Shaping a minibinder against a bacterial universal stress protein

The starting design is a 94-residue minibinder that lays its first helix across a bacterial universal stress protein, with its second helix touching at one edge. All structures and binding effects described here come from computation, not from experiment.

Target sequence: MLPFYNKILVTTDLTPNSEFAFKHAVMLGRRNDAKIYLLHVLPQVDSTMRNYISSMLGEKQLKELEQNNMEKARKEMEQEIDDFAKKELANFPEDLARFAGTEVAVGHPVIKILETAKRLDVDLIVMGTHGKGIIEQAFLGSVAEKVLKKSTWPVFVVPLPK

Starting binder: GLSSPQDIINLTKLIKDVGIEFLNYFYNIMPYLYLIEDLLDDYEEIEDSGDDSDDAKKEKRRIIKIIREAIIEILKEFAKFLKKADKLYKKYFG

In silico complex, binder last:
């Protein structure tokens, strides 16, 4: 049986360059009538550092800030989709409708990309590489390389502009 | 000083606001820490392989250069945190 793509996971670092990965995801979604899910991975502060911050803030306030940080990231992803849609999809409301949800995870990006792909039962992962400057290129390249080595799903890698 | 109830209230607000900025600092530097950790693993793999070719030596130098740049970015983020903490102090006690 030939493969088909019904669910696409797109990673974003919440920068303007993410639109280039979104363009490829839109075209893949259009051709396959696929649902598109966006993922952003927030860093996990290790337990020792978290305990130190909790002693400064209190555990209740820290949990509220962590929840607010996740909600802020979700809102930024929704705004990112909305801005992209106004710019690129103004005459294509069906393409926008295929953006079926946003996912925010907390932890190491390689681990959380693969875990989210499994949980959502995706058919394809779309992610960016390159990007601006030496640090972003190294970071995105390392994440993409490690995802490719460990993934049991096809991975579509988009070189982001410098 | 802390001679009034308002000074105690302001100190409490300052500690909480600085704590929020400190948490944000950690969130901002974690990608650099993940990158450094991954690059140190890559460096160790080259060392463990025994590959001392010119290409391996060039890759090790590239790894060290990127780690140094990431450390510089971490230090820049700390300086930004210190500026925000100073502004917060002045907000409540300036």
């Amino acid at each position: 049986m030939l493969p088909f793509y019904n669910k696409i996971l797109v990673t974003t670092d919440l920068t303007p360059n993410s639109e280039f990965a979104f363009k490829h995801a839109v075209m893949l979604g259009r051709r396959n009538d696929a649902k598109i899910y966006l993922l952003h991975v927030l860093p996990q502060v290790d337990s020792t550092m978290r305990n130190y911050i909790s002693s400064m803030l209190g555990e209740k306030q820290l949990k509220e800030l962590e929840q607010n940080n996740m909600e802020k990231a979700r809102k930024e992803m929704e705004q990112e989709i909305d801005d992209f849609a106004k710019k690129e999809l103004a005459n294509f409301p069906e393409d926008l409708a295929r953006f079926a949800g946003t996912e925010v995870a907390v932890g190491h990006p390689v681990i959380k990309i693969l875990e989210t792909a499994k949980r959502l039962d995706v058919d394809l992962i779309v992610m960016g590489t390159h990007g601006k400057g030496i640090i972003e290129q190294a970071f995105l390249g390392s994440v993409a390389e490690k995802v490719l080595k460990k993934s049991t799903w096809p991975v579509f890698v988009v070189p982001l502009p410098k | 000083g802390l001679s009034s109830p308002q000074d105690i209230i302001n100190l409490t607000k300052l500690i909480k606001d600085v704590g929020i900025e400190f948490l944000n600092y950690f969130y901002n530097i974690m990608p650099y820490l993940y990158l450094i950790e991954d690059l140190l693993d890559d460096y160790e793999e080259i060392e463990d392989s025994g590959d001392d070719s010119d290409d391996a030596k060039k890759e090790k130098r590239r790894i060290i250069k990127i780690i140094r740049e990431a450390i510089i970015e971490i230090l820049k983020e700390f300086a930004k945190f210190l500026k925000k903490a100073d502004k917060l102090y002045k907000k409540y006690f300036g």

Binder Ile20, Leu23 and Phe26 cover a hydrophobic patch formed by target Val45, Met49, Ile53, Leu62 and Leu65. Further along, binder Tyr27, Met30 and Tyr34 gather around target Pro43. Binder Leu35 rests on target Ile135, Ala138 and Phe139, and binder Asp38 and Asp42 meet target Lys146. Every mutation below is in the binder.

Problem: What happens on changing Ile20 to Val in the first helix?

Solution: The variant is expected to be a stronger binder. Isoleucine touches target Leu65, whereas valine meets Leu57, and binder Met30 gains contact with target Gln44. The shorter side chain may let the helix settle differently. This becomes the current lead.

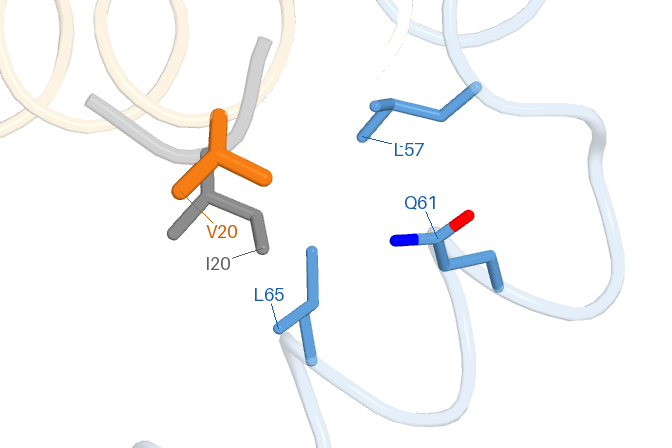
Ile20 to Val near target Leu57, Gln61 and Leu65, with the old side chain gray, the new one orange and target residues blue. In every panel, a dashed line is a polar contact in that particular model; a bond that most other predictions lack is treated as absent in the text.

Problem: How does Ile66 to Trp, in the second helix, fare?

Solution: It is predicted to be tolerated, with no real gain. Both side chains lie against target Ala138, so the large ring finds no additional partner. Ile66 stays.

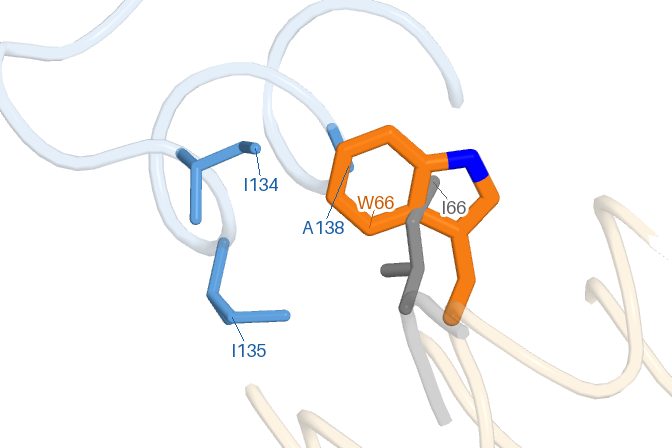
Ile66 to Trp beside target Ile134, Ile135 and Ala138.

Problem: What about Ser3 to Gly in a loop, with Met30 to Ala in the first helix?

Solution: A weaker binder is expected, and the pair is dropped. Ser3 has no stable partner, while Met30 covers target Pro43, Gln44 and Val45. Losing that cover is a plausible cause, but the variant cannot be placed reliably and neither mutation is tested alone.

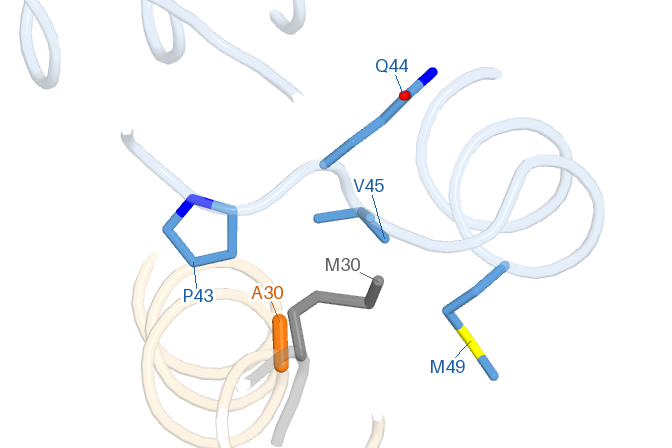
Met30 to Ala with target Pro43, Gln44, Val45 and Met49.

Problem: What does Asp42 to Pro do in the first helix?

Solution: It is predicted to be severely damaging. Asp42 forms a salt bridge with target Lys146, and the variant has no dependable bound arrangement. Proline removes the charge and lacks the backbone NH that a helix uses for hydrogen bonding, and either could matter. Asp42 remains.

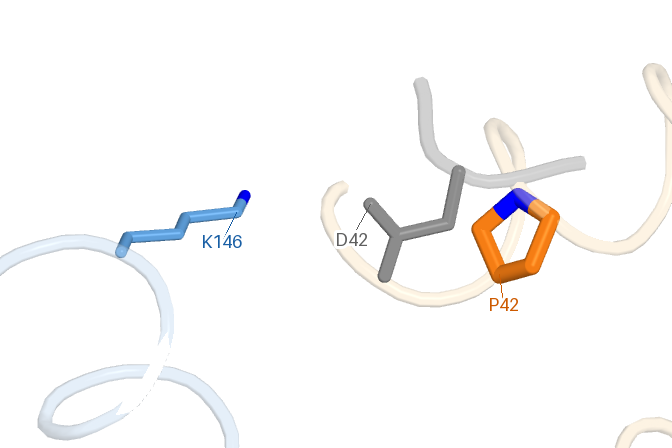
Asp42 to Pro and target Lys146.

Problem: How does the second helix take Ala70 to Ile?

Solution: This step is expected to give a weaker binder. Alanine only grazes target Ile135, while isoleucine sits against it. Binder Ile66 also gains target Ile134, but binder Ile15 loses target Met56. Added bulk here may shift the binder at the expense of a distant contact, and Ala70 is kept.

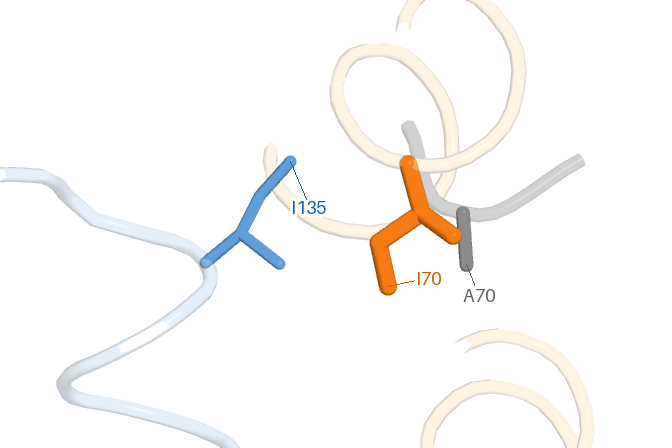
Ala70 to Ile next to target Ile135.

Problem: What follows from Tyr27 to Glu, midway along the first helix?

Solution: Predicted binding is about the same. The ring's contacts with target Pro43 and Val45 give way to a hydrogen bond with Asn69, perhaps an even trade. The current lead keeps Tyr27.

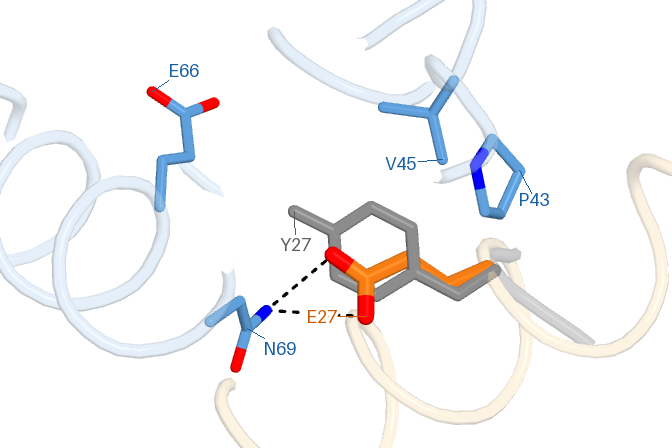
Tyr27 to Glu among target Pro43, Val45, Glu66 and Asn69.

Problem: And Tyr32 to Trp, in the same helix?

Solution: The swap is predicted to be tolerated, though it is not adopted. Tyrosine leans on target Ile135, while tryptophan holds no lasting contact, suggesting that this interaction contributes little.

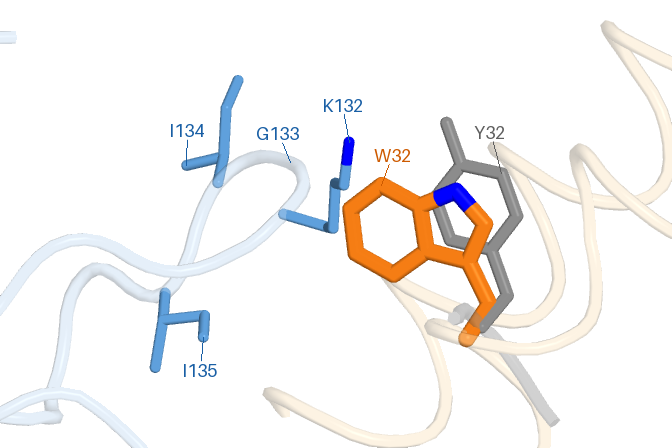
Tyr32 to Trp near target Lys132, Gly133, Ile134 and Ile135.

Problem: What comes of pairing Val20 to Tyr with Asp42 to Glu?

Solution: A much weaker binder is expected, so neither is kept. In the current lead, Val20 touches target Leu57 and Asp42 pairs with target Lys146, but the variant's placement is uncertain. Tyrosine might crowd the patch, or the longer glutamate might misplace its charge.

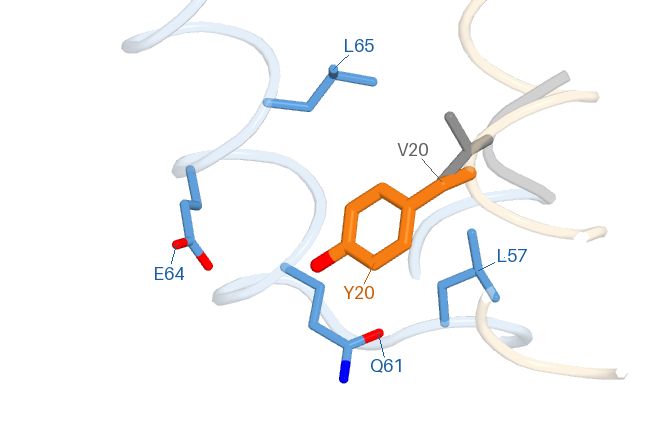
Val20 to Tyr with target Leu57, Gln61, Glu64 and Leu65.

Problem: How do Leu23 to Pro and Glu73 to Ile, one in each helix, fare together?

Solution: They are predicted to be very damaging and are discarded. Leu23 nestles among target Ile53, Leu62 and Leu65, while Glu73 has no regular partner. No trustworthy complex emerges. Proline disturbing both helix and packing is the likelier cause, though this step does not isolate it.

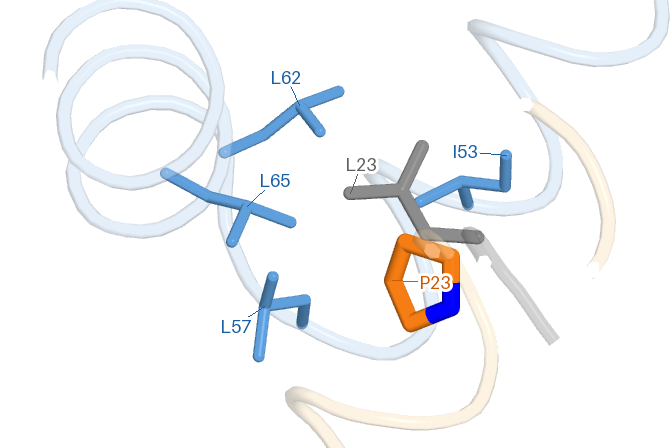
Leu23 to Pro with target Ile53, Leu57, Leu62 and Leu65.

Problem: What is the effect of Val18 to Ala with Val20 to Leu, early in the first helix?

Solution: The result is expected to be a weaker binder. Leu20 still reaches target Leu57, but Ala18 gives up valine's contact with target Met56. Binder Ile15 loses Met56 too, and the bridge from binder Asp42 to target Lys146 disappears. Either mutation could be shifting the helix, and neither is carried forward.

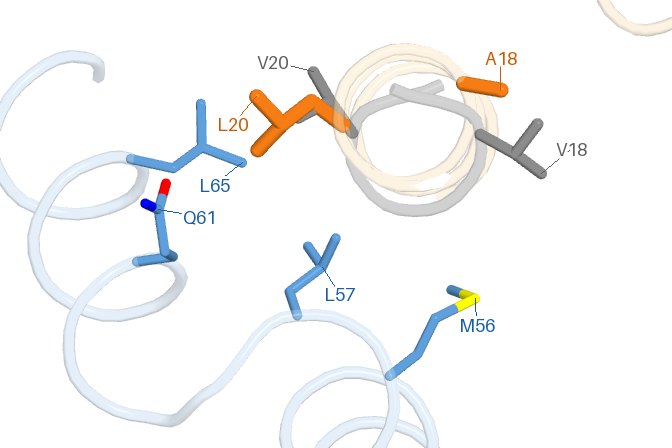
Val18 to Ala and Val20 to Leu near target Met56, Leu57, Gln61 and Leu65.

Problem: What about Val20 to Glu with Asp38 to Pro?

Solution: This pair is predicted to be highly damaging, and the current lead stands. There, Val20 meets target Leu57, while Asp38 hydrogen bonds to target His108 and touches Lys146. The variant's position is unclear, but a charge beside a hydrophobic patch and a proline within a helix are both plausible liabilities.

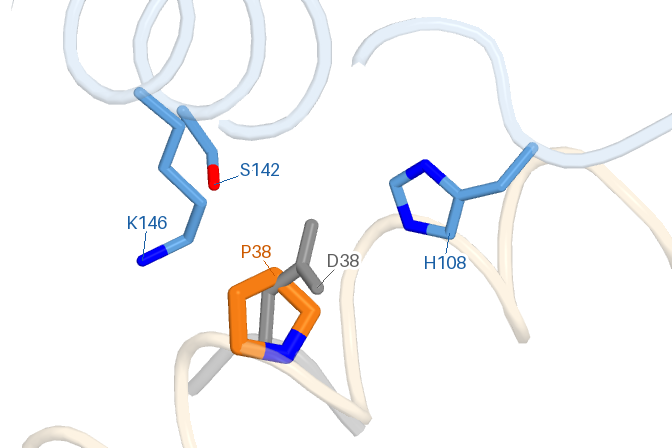
Asp38 to Pro, overlaid on the earlier design's pose, with target His108, Ser142 and Lys146.

Problem: What do Lys16 to Ser and Leu33 to Ile do in the first helix?

Solution: Little change in binding is predicted. Lys16 skims target Met56, Leu57 and Gln61, whereas serine hydrogen bonds to Gln61. Position 33 loses a faint contact with target Met49. Both sites appear peripheral, and neither mutation is retained.

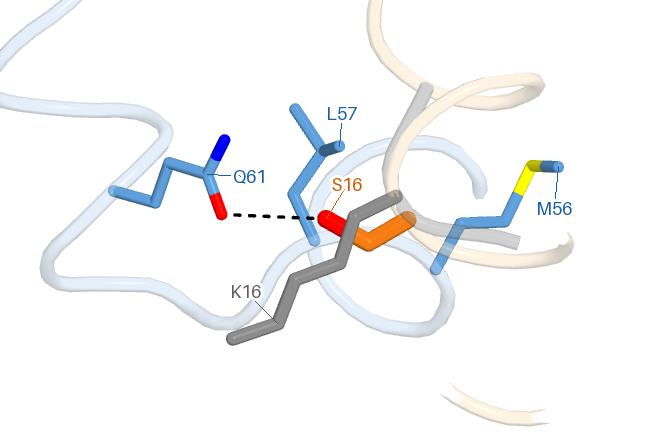
Lys16 to Ser beside target Met56, Leu57 and Gln61.

Problem: How does Phe26 to Tyr fare alongside Leu33 to Met?

Solution: The combination is predicted to be tolerated. Tyr26 keeps target Val45 and Met49, loses Ile53 and hydrogen bonds to the Gln44 backbone, while Met33 has no steady partner. Binder Phe22 gains target Met49 and binder Tyr27 gains target Asn69, but binder Met30 loses target Gln44. These shifts seem to cancel, and the current lead is unchanged.

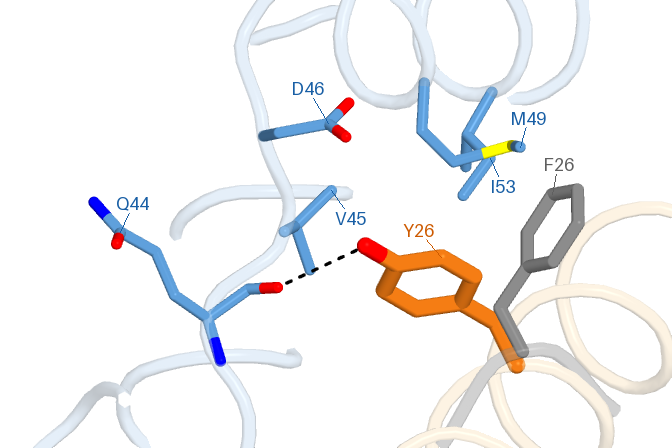
Phe26 to Tyr among target Gln44, Val45, Met49 and Ile53.

Problem: What happens with Asp38 to Phe in the first helix?

Solution: It is predicted to be advantageous. Aspartate's hydrogen bond to target His108 goes, but the ring contacts target His108, Val110, Phe139, Ser142, Val143 and Lys146. Binder Ile66 also picks up target Ile134. Phenylalanine apparently fills a partly hydrophobic pocket that the small acid leaves open, and it joins the current lead.

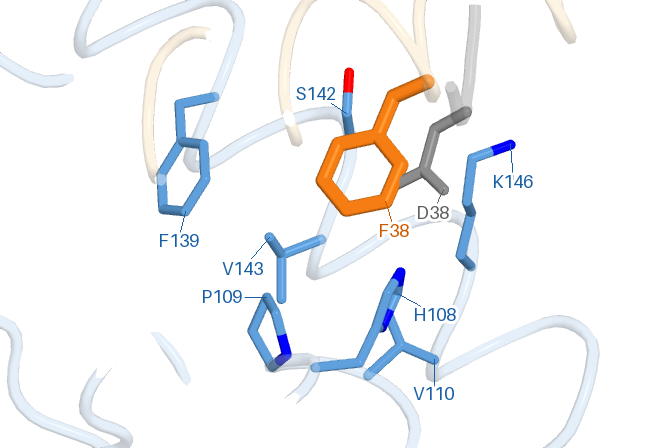
Asp38 to Phe with target His108, Val110, Phe139, Ser142, Val143 and Lys146.

Problem: What follows from Phe22 to Leu together with Leu23 to Tyr?

Solution: A much stronger binder is expected. Position 22 switches from target Met49 to Ile53. Tyr23 keeps leucine's contacts with target Ile53, Leu62 and Leu65, adds Val45 and Glu66, and hydrogen bonds to Asn69. Binder Val20, Tyr27 and Met30 gain target Leu65, Asn69 and Val45, respectively. Tyrosine seems suited to a greasy patch with a polar rim, although the two mutations cannot be credited separately. Both enter the current lead.

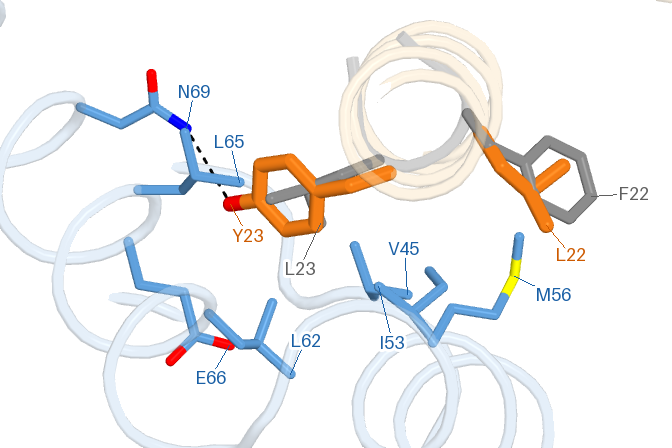
Phe22 to Leu and Leu23 to Tyr with target Val45, Ile53, Leu62, Leu65, Glu66 and Asn69.

Problem: In this setting, what do Val20 to Ile and Asp41 to Glu do?

Solution: They are predicted to be tolerated, without improvement. Ile20 touches target Leu57 and Leu65 just as valine does, so valine's earlier edge may depend on its surroundings. Glu41 turns a glancing contact with target Lys146 into a salt bridge, while binder Glu37 loses its hydrogen bond to target His108. The current lead holds.

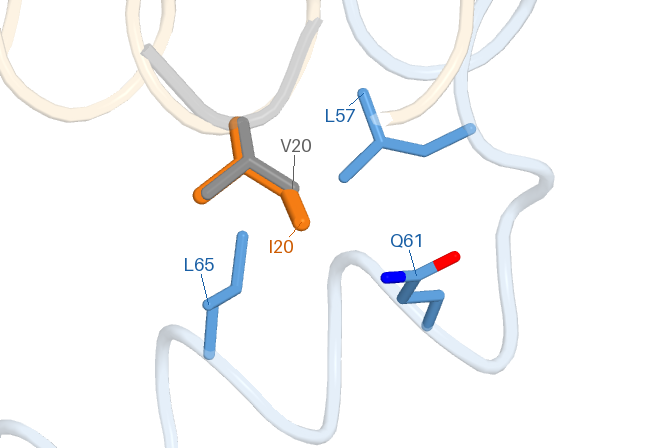
Val20 to Ile near target Leu57, Gln61 and Leu65.

Problem: How do Tyr23 to Asn and Tyr27 to His fare?

Solution: Together they are expected to make a far weaker binder. Asn23 retains only target Ile53 and Leu65, losing the Asn69 hydrogen bond, and His27 keeps target Val45 but not Pro43 or Asn69. Binder Leu22, Glu37 and Phe38 lose target Ile53, His108 and Val110, respectively. These smaller, polar side chains probably leave the patch poorly covered, and both tyrosines stay.

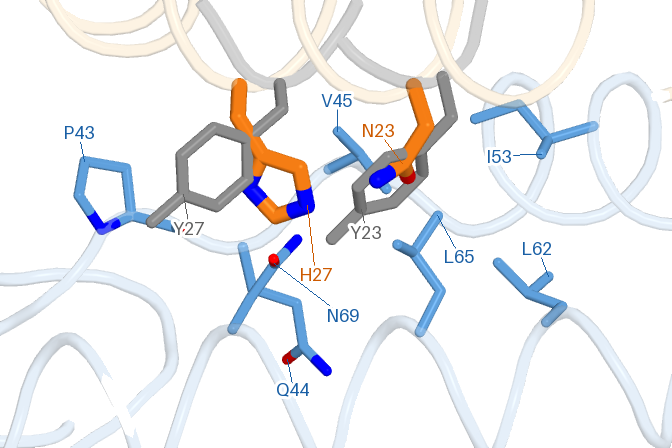
Tyr23 to Asn and Tyr27 to His with target Pro43, Val45, Ile53, Leu62, Leu65 and Asn69.

The best design overall carries Ile20 to Val, Phe22 to Leu, Leu23 to Tyr and Asp38 to Phe. It is expected to be a much stronger binder than the start, and its interface is modelled with confidence.

Final binder: GLSSPQDIINLTKLIKDVGVELYNYFYNIMPYLYLIEFLLDDYEEIEDSGDDSDDAKKEKRRIIKIIREAIIEILKEFAKFLKKADKLYKKYFG

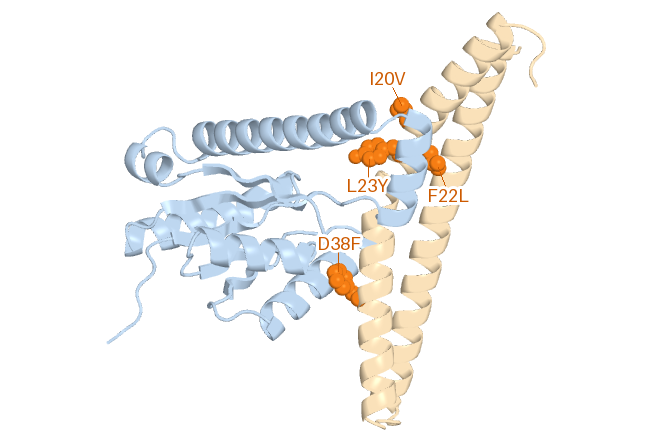
The final complex, with the target pale blue, the binder pale orange and side chains that differ from the start as orange spheres.

For this target, the predictions favor an unbroken helix with a hydrophobic, aromatic-rich face. They prefer Tyr23, paired with Leu22, to span the patch around target Ile53 and reach Asn69, and Phe38 to fill the pocket by target Val110, Phe139 and Val143. Between these, binder Phe26, Met30 and Tyr34 cover the target loop from Pro43 to Val45, with Tyr34 hydrogen bonding to the target backbone. Compact hydrophobic residues suit binder positions 18 and 20, while binder Asp42 and Glu45 offer acids to target Lys146 and Lys149.

Binder positions 27, 32 and 66 look more forgiving. The predictions argue against proline in the first helix and extra bulk at position 70. Less certainly, since these changes come in pairs, they also disfavor shrinking Val18, Tyr23 or Met30, and placing a large ring or an acid at position 20.